The target is dTTP/UTP pyrophosphatase from Deinococci.

Target sequence: MDPRIVLASRSPRRLALLVSIGLDVEVAPADVPETRGAGEPPSDMVARLARDKARAVAERFTGALVIAADTTVAIDDEVLEKPRDAHENTAFLRRLAGRTHVVHTGHCLMLDGRSAREVRTTEVRFRPLDDAEIGWYVASGEGLDKAGGYAVQGLGACLVDTIAGCYTNVVGLSLPSVIASARGLGVRLV

Starting minibinder sequence: NDDDGGDEEEEDNKLIEFAIEIIKENWPSYKAIMYYLGSEEIGRMSEDEFIAYARNRWKRSRQ

Structure prediction before any mutation:
């Protein structure tokens, strides 16, 4: 009655979120190109990438509930990817300081040829930051492997003033969105 | 914020330990998640109890 759950991601943060609510989760990452289309809005990009990841994995796991996601940080409709180095991380934080940006996560769940899709958008506001604070955060290295150059958990919690939306969306996967989407496919996760 | 690369079986085993370290480093945040969204059993677990539980479930899923 309960399907196997397969996470189409190698993100340890997404796995941690799913494990934390008691799910038995297999991991089967999808190797799909993560390029942005010319002029593609960030919310459309994450929806497309989540769908592509789900499809790539679902073909291998008959009868499983496949969960795929893609997360991006945007300000002024510009995507802030993982910074290439500490200099770019500094530049990203200067752009985000004292302003509101958005985190988009595309979700795609698939079961037996059916899918449920949702983009969850959360507004994140940074407090004003001076150069010393930015330098302190960048020196930690915490943001180098993360879109936007920061983590909402850990040291990056010191940068965030308010969140309007879903906290787990900012981490990398909206648990409310996943629970609701699974319910729409006939699966009660909690 | 995540890169979905990497495909080795050894990476899968390292991945659960990485996820566990994230939970340990951010325990208050994950405790809140467990309490409000998880089962009553999980919501009552201490950090050490949950880590043992998660490792055990991962091992059993591989059998």
């Amino acid at each position: 009655m309960d399907p196997r759950i397969v996470l189409a991601s190698r993100s340890p943060r997404r796995l941690a979120l799913l494990v934390s609510i008691g799910l038995d989760v297999e991991v089967a990452p999808a190797d799909v190109p993560e390029t942005r289309g010319a002029g593609e809005p960030p919310s459309d990009m994450v929806a497309r990438l989540a769908r592509d990841k789900a499809r790539a994995v679902a073909e291998r796991f008959t009868g499983a509930l496949v969960i795929a996601a893609d997360t991006t940080v945007a300000i002024d409709d510009e995507v802030l990817e993982k910074p290439r180095d500490a200099h770019e991380n500094t530049a990203f934080l200067r752009r985000l300081a004292g302003r509101t940006h958005v985190v988009h996560t595309g979700h795609c769940l698939m079961l037996d040829g059916r899918s449920a899709r949702e983009v969850r958008t959360t507004e994140v506001r940074f407090r004003p930051l001076d150069d010393a604070e930015i330098g302190w955060y960048v020196a930690s290295g915490e943001g180098l492997d993360k879109a936007g150059g920061y983590a909402v958990q850990g040291l990056g919690a010191c940068l965030v003033d308010t969140i309007a939306g879903c906290y787990t969306n900012v981490v990398g996967l909206s648990l409310p969105s996943v629970i609701a989407s699974a319910r729409g496919l006939g699966v009660r996760l909690v | 914020n995540d890169d979905d690369g990497g495909d080795e079986e050894e990476e899968d085993n390292k991945l659960i330990e990485f996820a566990i370290e994230i939970i340990k480093e951010n325990w208050p945040s994950y405790k809140a998640i467990m309490y409000y969204l998880g089962s009553e059993e999980i919501g009552r677990m201490s950090e050490d109890e949950f880590i043992a539980y998660a490792r055990n479930r991962w091992k059993r899923s591989r059998q």

All structures and outcomes described here come from computation, not from experiment.

The first design carries D4Q/I23W/N26L. In the starting binder, Asp4 lies in a loop with no lasting target contact, while on helix 1, Ile23 rests against target Ala16, and Asn26 meets target Gln153 and hydrogen-bonds to the Gly154 backbone. Together these edits sharply lower predicted affinity. No reliable bound arrangement emerges, so contacts cannot show which edit is responsible.

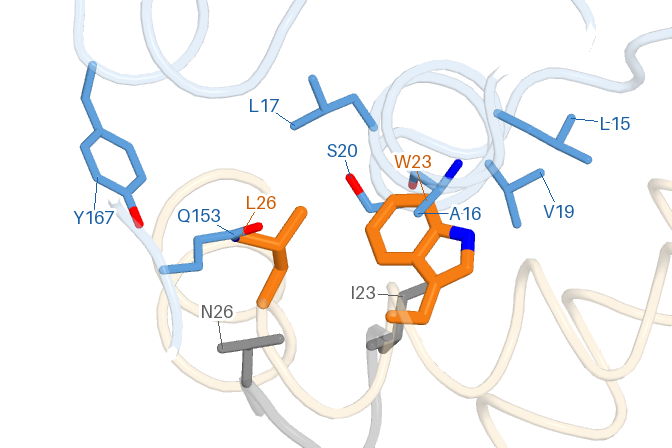
N26L and I23W are laid onto the earlier pose near target Ala16 and Gln153, with old side chains gray, new ones orange and target residues blue. Each close-up shows one of several predicted models, with close polar atoms joined by dashes; some don't hold up in repeat predictions, and the text doesn't count them.

The next design makes only I23V, shortening the side chain that touches target Ala16. With this edit, the binder is expected to bind far less avidly. It can no longer be placed with confidence, which suggests that reaching the small alanine takes isoleucine's full length.

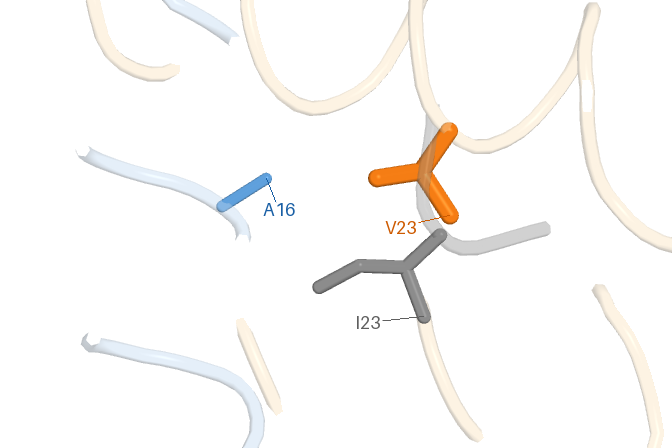
I23V is shown beside target Ala16.

N1L/F50N/R57M alters the binder's free-lying Asn1 and two residues of helix 3: Phe50, which covers target Val19 and Ser20, and Arg57, which forms a salt bridge with target Asp24. Judged against the starting design, this variant's predicted hold is far looser. Its placement is uncertain; losing the aromatic ring is a plausible cause, though that edit is not isolated.

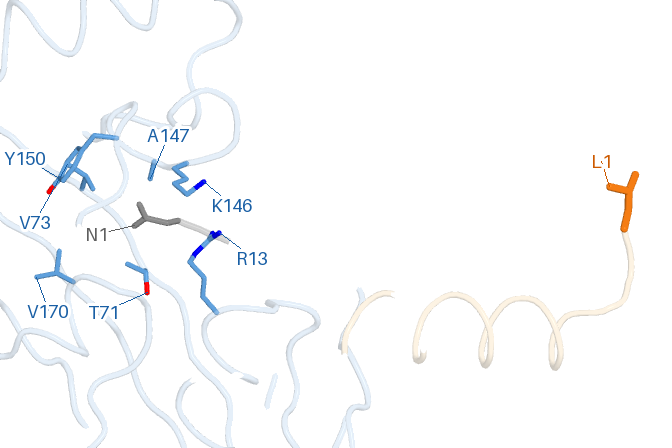
N1L is laid onto the earlier pose, with target residues including Arg13, Lys146 and Tyr150.

N1R puts a positive side chain at the binder's amino terminus, where asparagine makes no stable contact. If it is applied, computed binding stays about flat. The arginine also finds no steady partner, and the starting design remains the best so far.

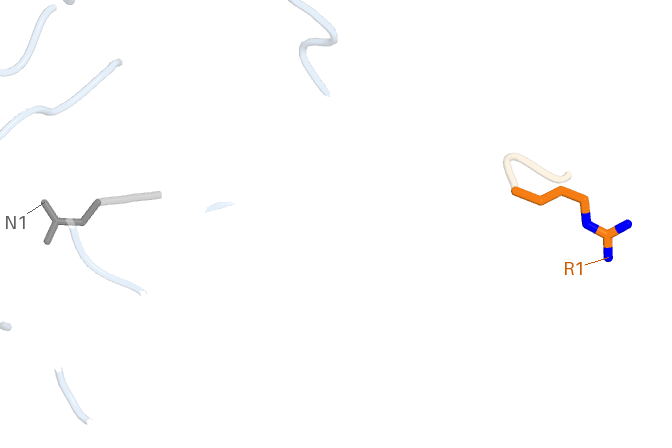
N1R is shown with the old binder laid onto the new pose and no target residue close enough to draw.

D7S removes a charge from helix 1 at a residue that does not engage the target. The edit leaves predicted affinity essentially unchanged and is not kept. Serine is equally unengaged, so this position probably lies outside the interface.

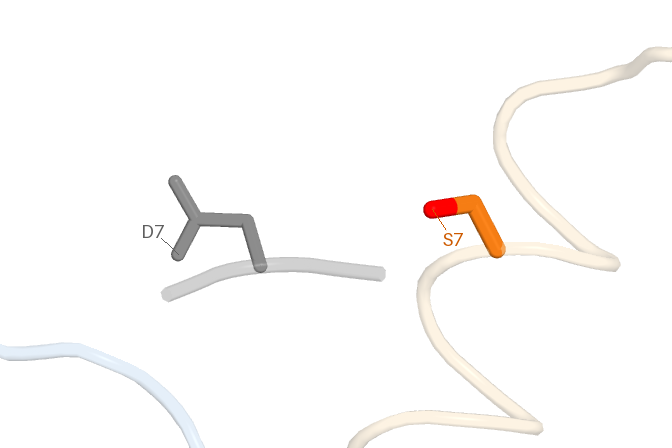
D7S appears with the old binder laid onto the new pose and no target residue nearby.

L37Y replaces a leucine at the end of helix 1 that touches target Leu175. With it, the binder is predicted to bind more avidly, and this becomes the best design so far. Tyrosine reaches target Ile21, Pro176 and Ile179 as well as Leu175. Wider coverage of this nonpolar patch apparently outweighs the loss of binder Asn26's hydrogen bond to target Gly154.

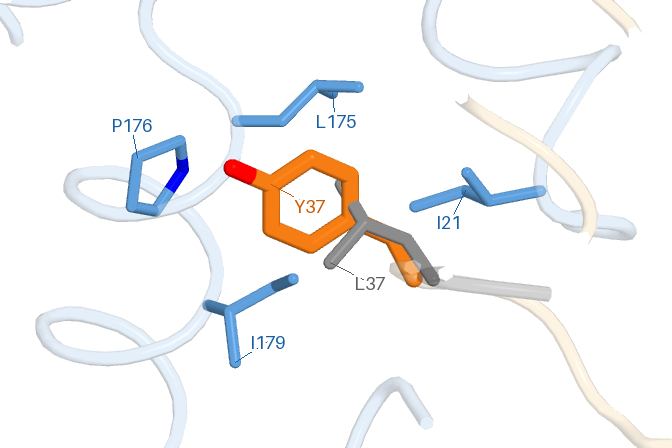
L37Y is shown among target Ile21, Leu175, Pro176 and Ile179.

R57A removes the arginine paired with target Asp24. Judged against the L37Y design, the modelled hold is neither firmer nor looser, and arginine stays. Alanine still touches Asp24, binder Tyr53 gains a hydrogen bond to the backbone of target Gly22, and binder Asn26 recovers its bond to target Gly154. Either these compensate or the salt bridge contributes little.

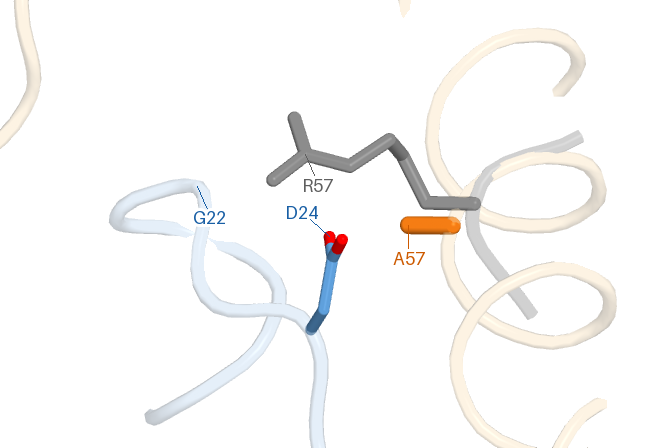
R57A is shown with target Gly22 and Asp24.

N26L now comes alone, replacing the asparagine that lies against target Gln153. If it is applied, predicted binding falls steeply. No dependable complex is obtained. Leucine is similar in size but cannot hydrogen-bond through its side chain, so this polar site probably calls for the amide.

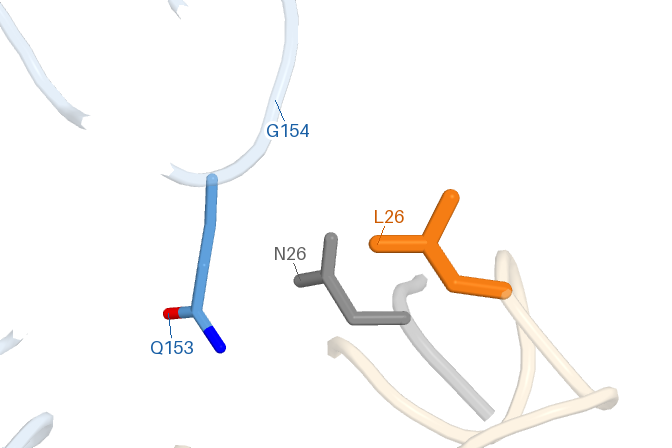
N26L is laid onto the earlier pose beside target Gln153 and Gly154.

Y30R exchanges a helix 1 tyrosine that nestles among target Ala16, Leu17, Ser20 and Gln153. The effect is a large drop in predicted affinity. The variant has no trustworthy position on the target; a flexible, charged chain presumably substitutes poorly for a ring on this partly nonpolar surface.

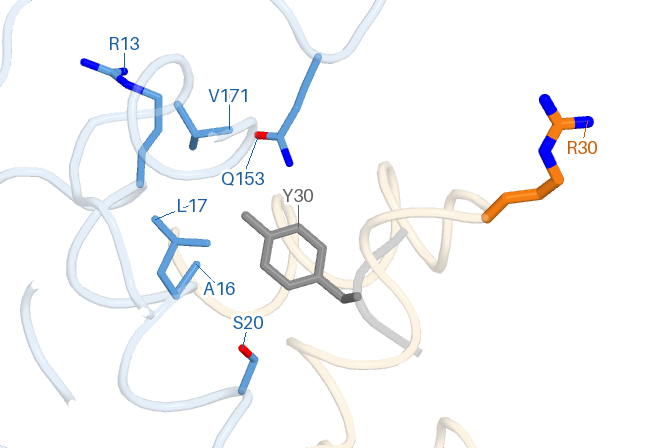
Y30R is laid onto the earlier pose near target Arg13, Ala16, Leu17, Ser20 and Gln153.

I16F, again made on the L37Y design, enlarges a helix 1 residue that only grazes target Leu15 and Val19. With it, the binder is expected to bind much more avidly, and the edit is carried forward. The ring settles against Val19 and binder Asn26 regains its bond to target Gly154, although binder Ile42 and Trp58 ease away from target Gly22 and Leu15, respectively. Phenylalanine probably fills a nonpolar gap that isoleucine leaves open.

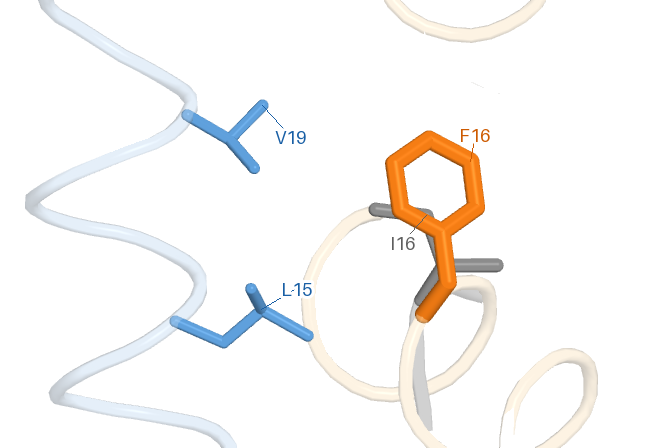
I16F is shown next to target Leu15 and Val19.

G38A adds a methyl group in the loop after helix 1, where glycine brushes target Ile21. Against the best design so far, now L37Y/I16F, the predicted hold is about equally firm. Alanine makes fuller contact with Ile21, seemingly too small a gain to matter, and the edit is not adopted here.

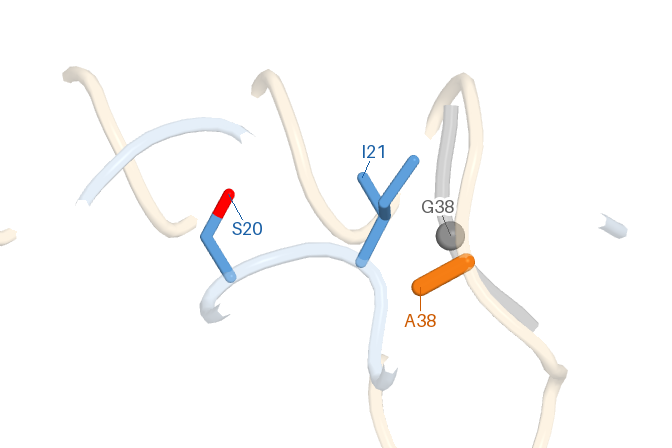
G38A is shown with target Ser20 and Ile21.

I42S replaces a helix 2 isoleucine in glancing contact with target Ser20, Ile21 and Gly22. If it is applied, computed binding goes down, so isoleucine is retained. Serine keeps no lasting contact, and binder Ser29 loses its hydrogen bond to target Gln153. The isoleucine's bulk may support the interface from its edge.

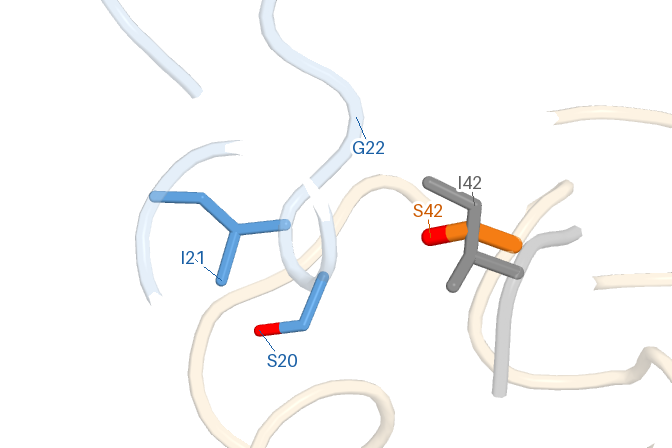
I42S is shown near target Ser20, Ile21 and Gly22.

F18E/Y35E/G38A combines the loop edit beside target Ile21 with two on helix 1, where Phe18 lies against target Pro12 and Tyr35 has no steady partner. The combination raises predicted affinity and becomes the best design so far. Glu18 still touches Pro12, Glu35 stays free, and Ala38 sits against Ile21. Since G38A alone is neutral, the glutamates probably contribute, but the contacts do not explain how, and no single edit can be credited.

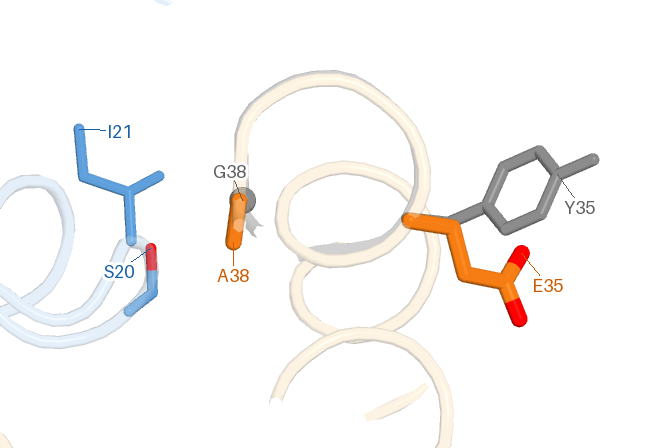
G38A and Y35E are shown with target Ser20 and Ile21.

L15V/I22E/Y30L changes the contact face of helix 1. Binder Leu15 sits among target Arg10, Pro12, Leu15 and Val27; Ile22 meets target Pro12, Arg13 and Ala16; and Tyr30 covers target Ala16, Leu17, Ser20 and Gln153. With these edits, the binder is predicted to bind far less avidly. Val15 reaches only Arg10, Glu22 loses Ala16, and Leu30 merely skims its site, while binder Phe16 shifts from target Val19 to target Leu15. Thinner nonpolar packing is the likely cause, though the edits' shares cannot be separated.

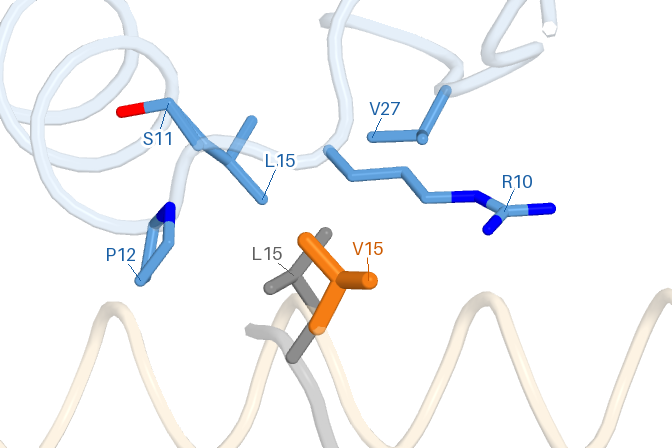
L15V is shown among target Arg10, Pro12, Leu15 and Val27.

R57T replaces an arginine that, in the best design so far, pairs with target Asp24 and hydrogen-bonds to the Gly22 backbone. The variant's modelled hold is neither firmer nor looser, and the edit is not kept. Threonine simply rests against Asp24, which again suggests that the salt bridge is dispensable.

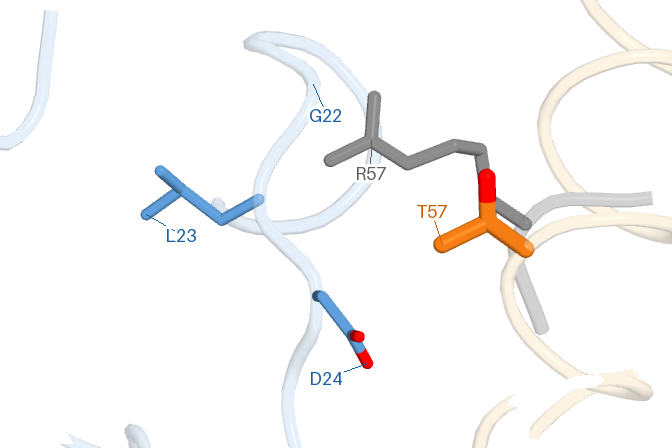
R57T is shown beside target Gly22, Leu23 and Asp24.

D12M/N26T/R57Y replaces that same arginine, along with binder Asp12, which forms a salt bridge with target Arg10, and binder Asn26, which bonds to target Gly154. If these edits are applied, predicted binding drops a long way. Met12 touches target Val27, Thr26 target Gln153 and Tyr57 target Asp24, but their predecessors' polar bonds are gone. New links from binder Glu11 to Arg10 and binder Ser61 to Asp24 apparently fail to compensate. Given the tolerance at position 57, the other two edits are likelier causes, although none is isolated.

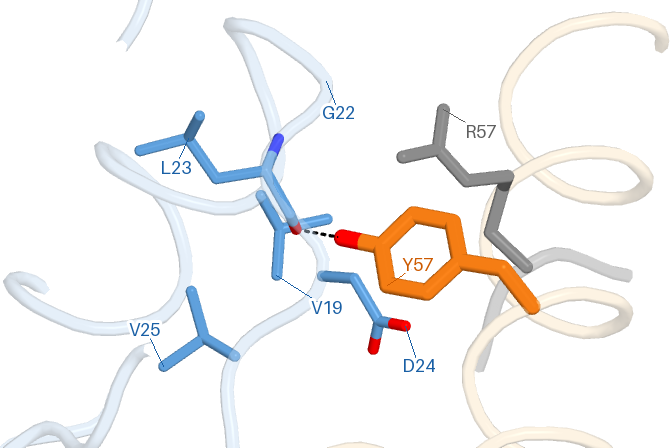
R57Y is shown with target Val19, Gly22, Asp24 and Val25.

The best design overall carries I16F/F18E/Y35E/L37Y/G38A. It is predicted to bind far better than the start, with a confidently modelled interface.

Final sequence: NDDDGGDEEEEDNKLFEEAIEIIKENWPSYKAIMEYYASEEIGRMSEDEFIAYARNRWKRSRQ

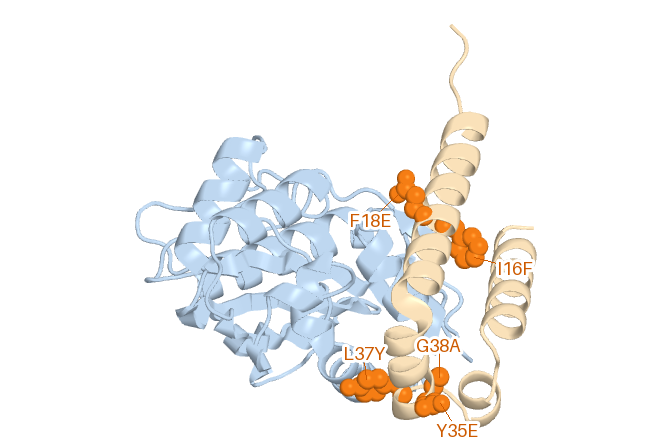
The final complex shows the target in pale blue and the binder in pale orange, with side chains that differ from the start as orange spheres.

The predictions favor a binder that lays a largely nonpolar helix along the target's surface from Pro12 to Ile21. Binder Leu15, Ala19, Ile22 and Ile23 supply aliphatic packing, and the ring of Tyr30 spans target Ala16 and Gln153. The clearest gains come from aromatic residues that reach more nonpolar surface: Phe16 against target Val19, and Tyr37 against target Leu175, Pro176 and Ile179. Binder Ile42, and probably Phe50, are best kept bulky and hydrophobic.

Among polar contacts, the predictions favor Asn26 facing target Gln153 and the Gly154 backbone and, less certainly, Asp12 facing target Arg10. Binder positions 1, 7 and 57 tolerate the single edits tried, and glutamates at 18 and 35 are favorable in combination with Ala38. The changes to avoid are shrinking the main packing residues, putting a charge at position 30 or perhaps 22, and giving up the amide at position 26.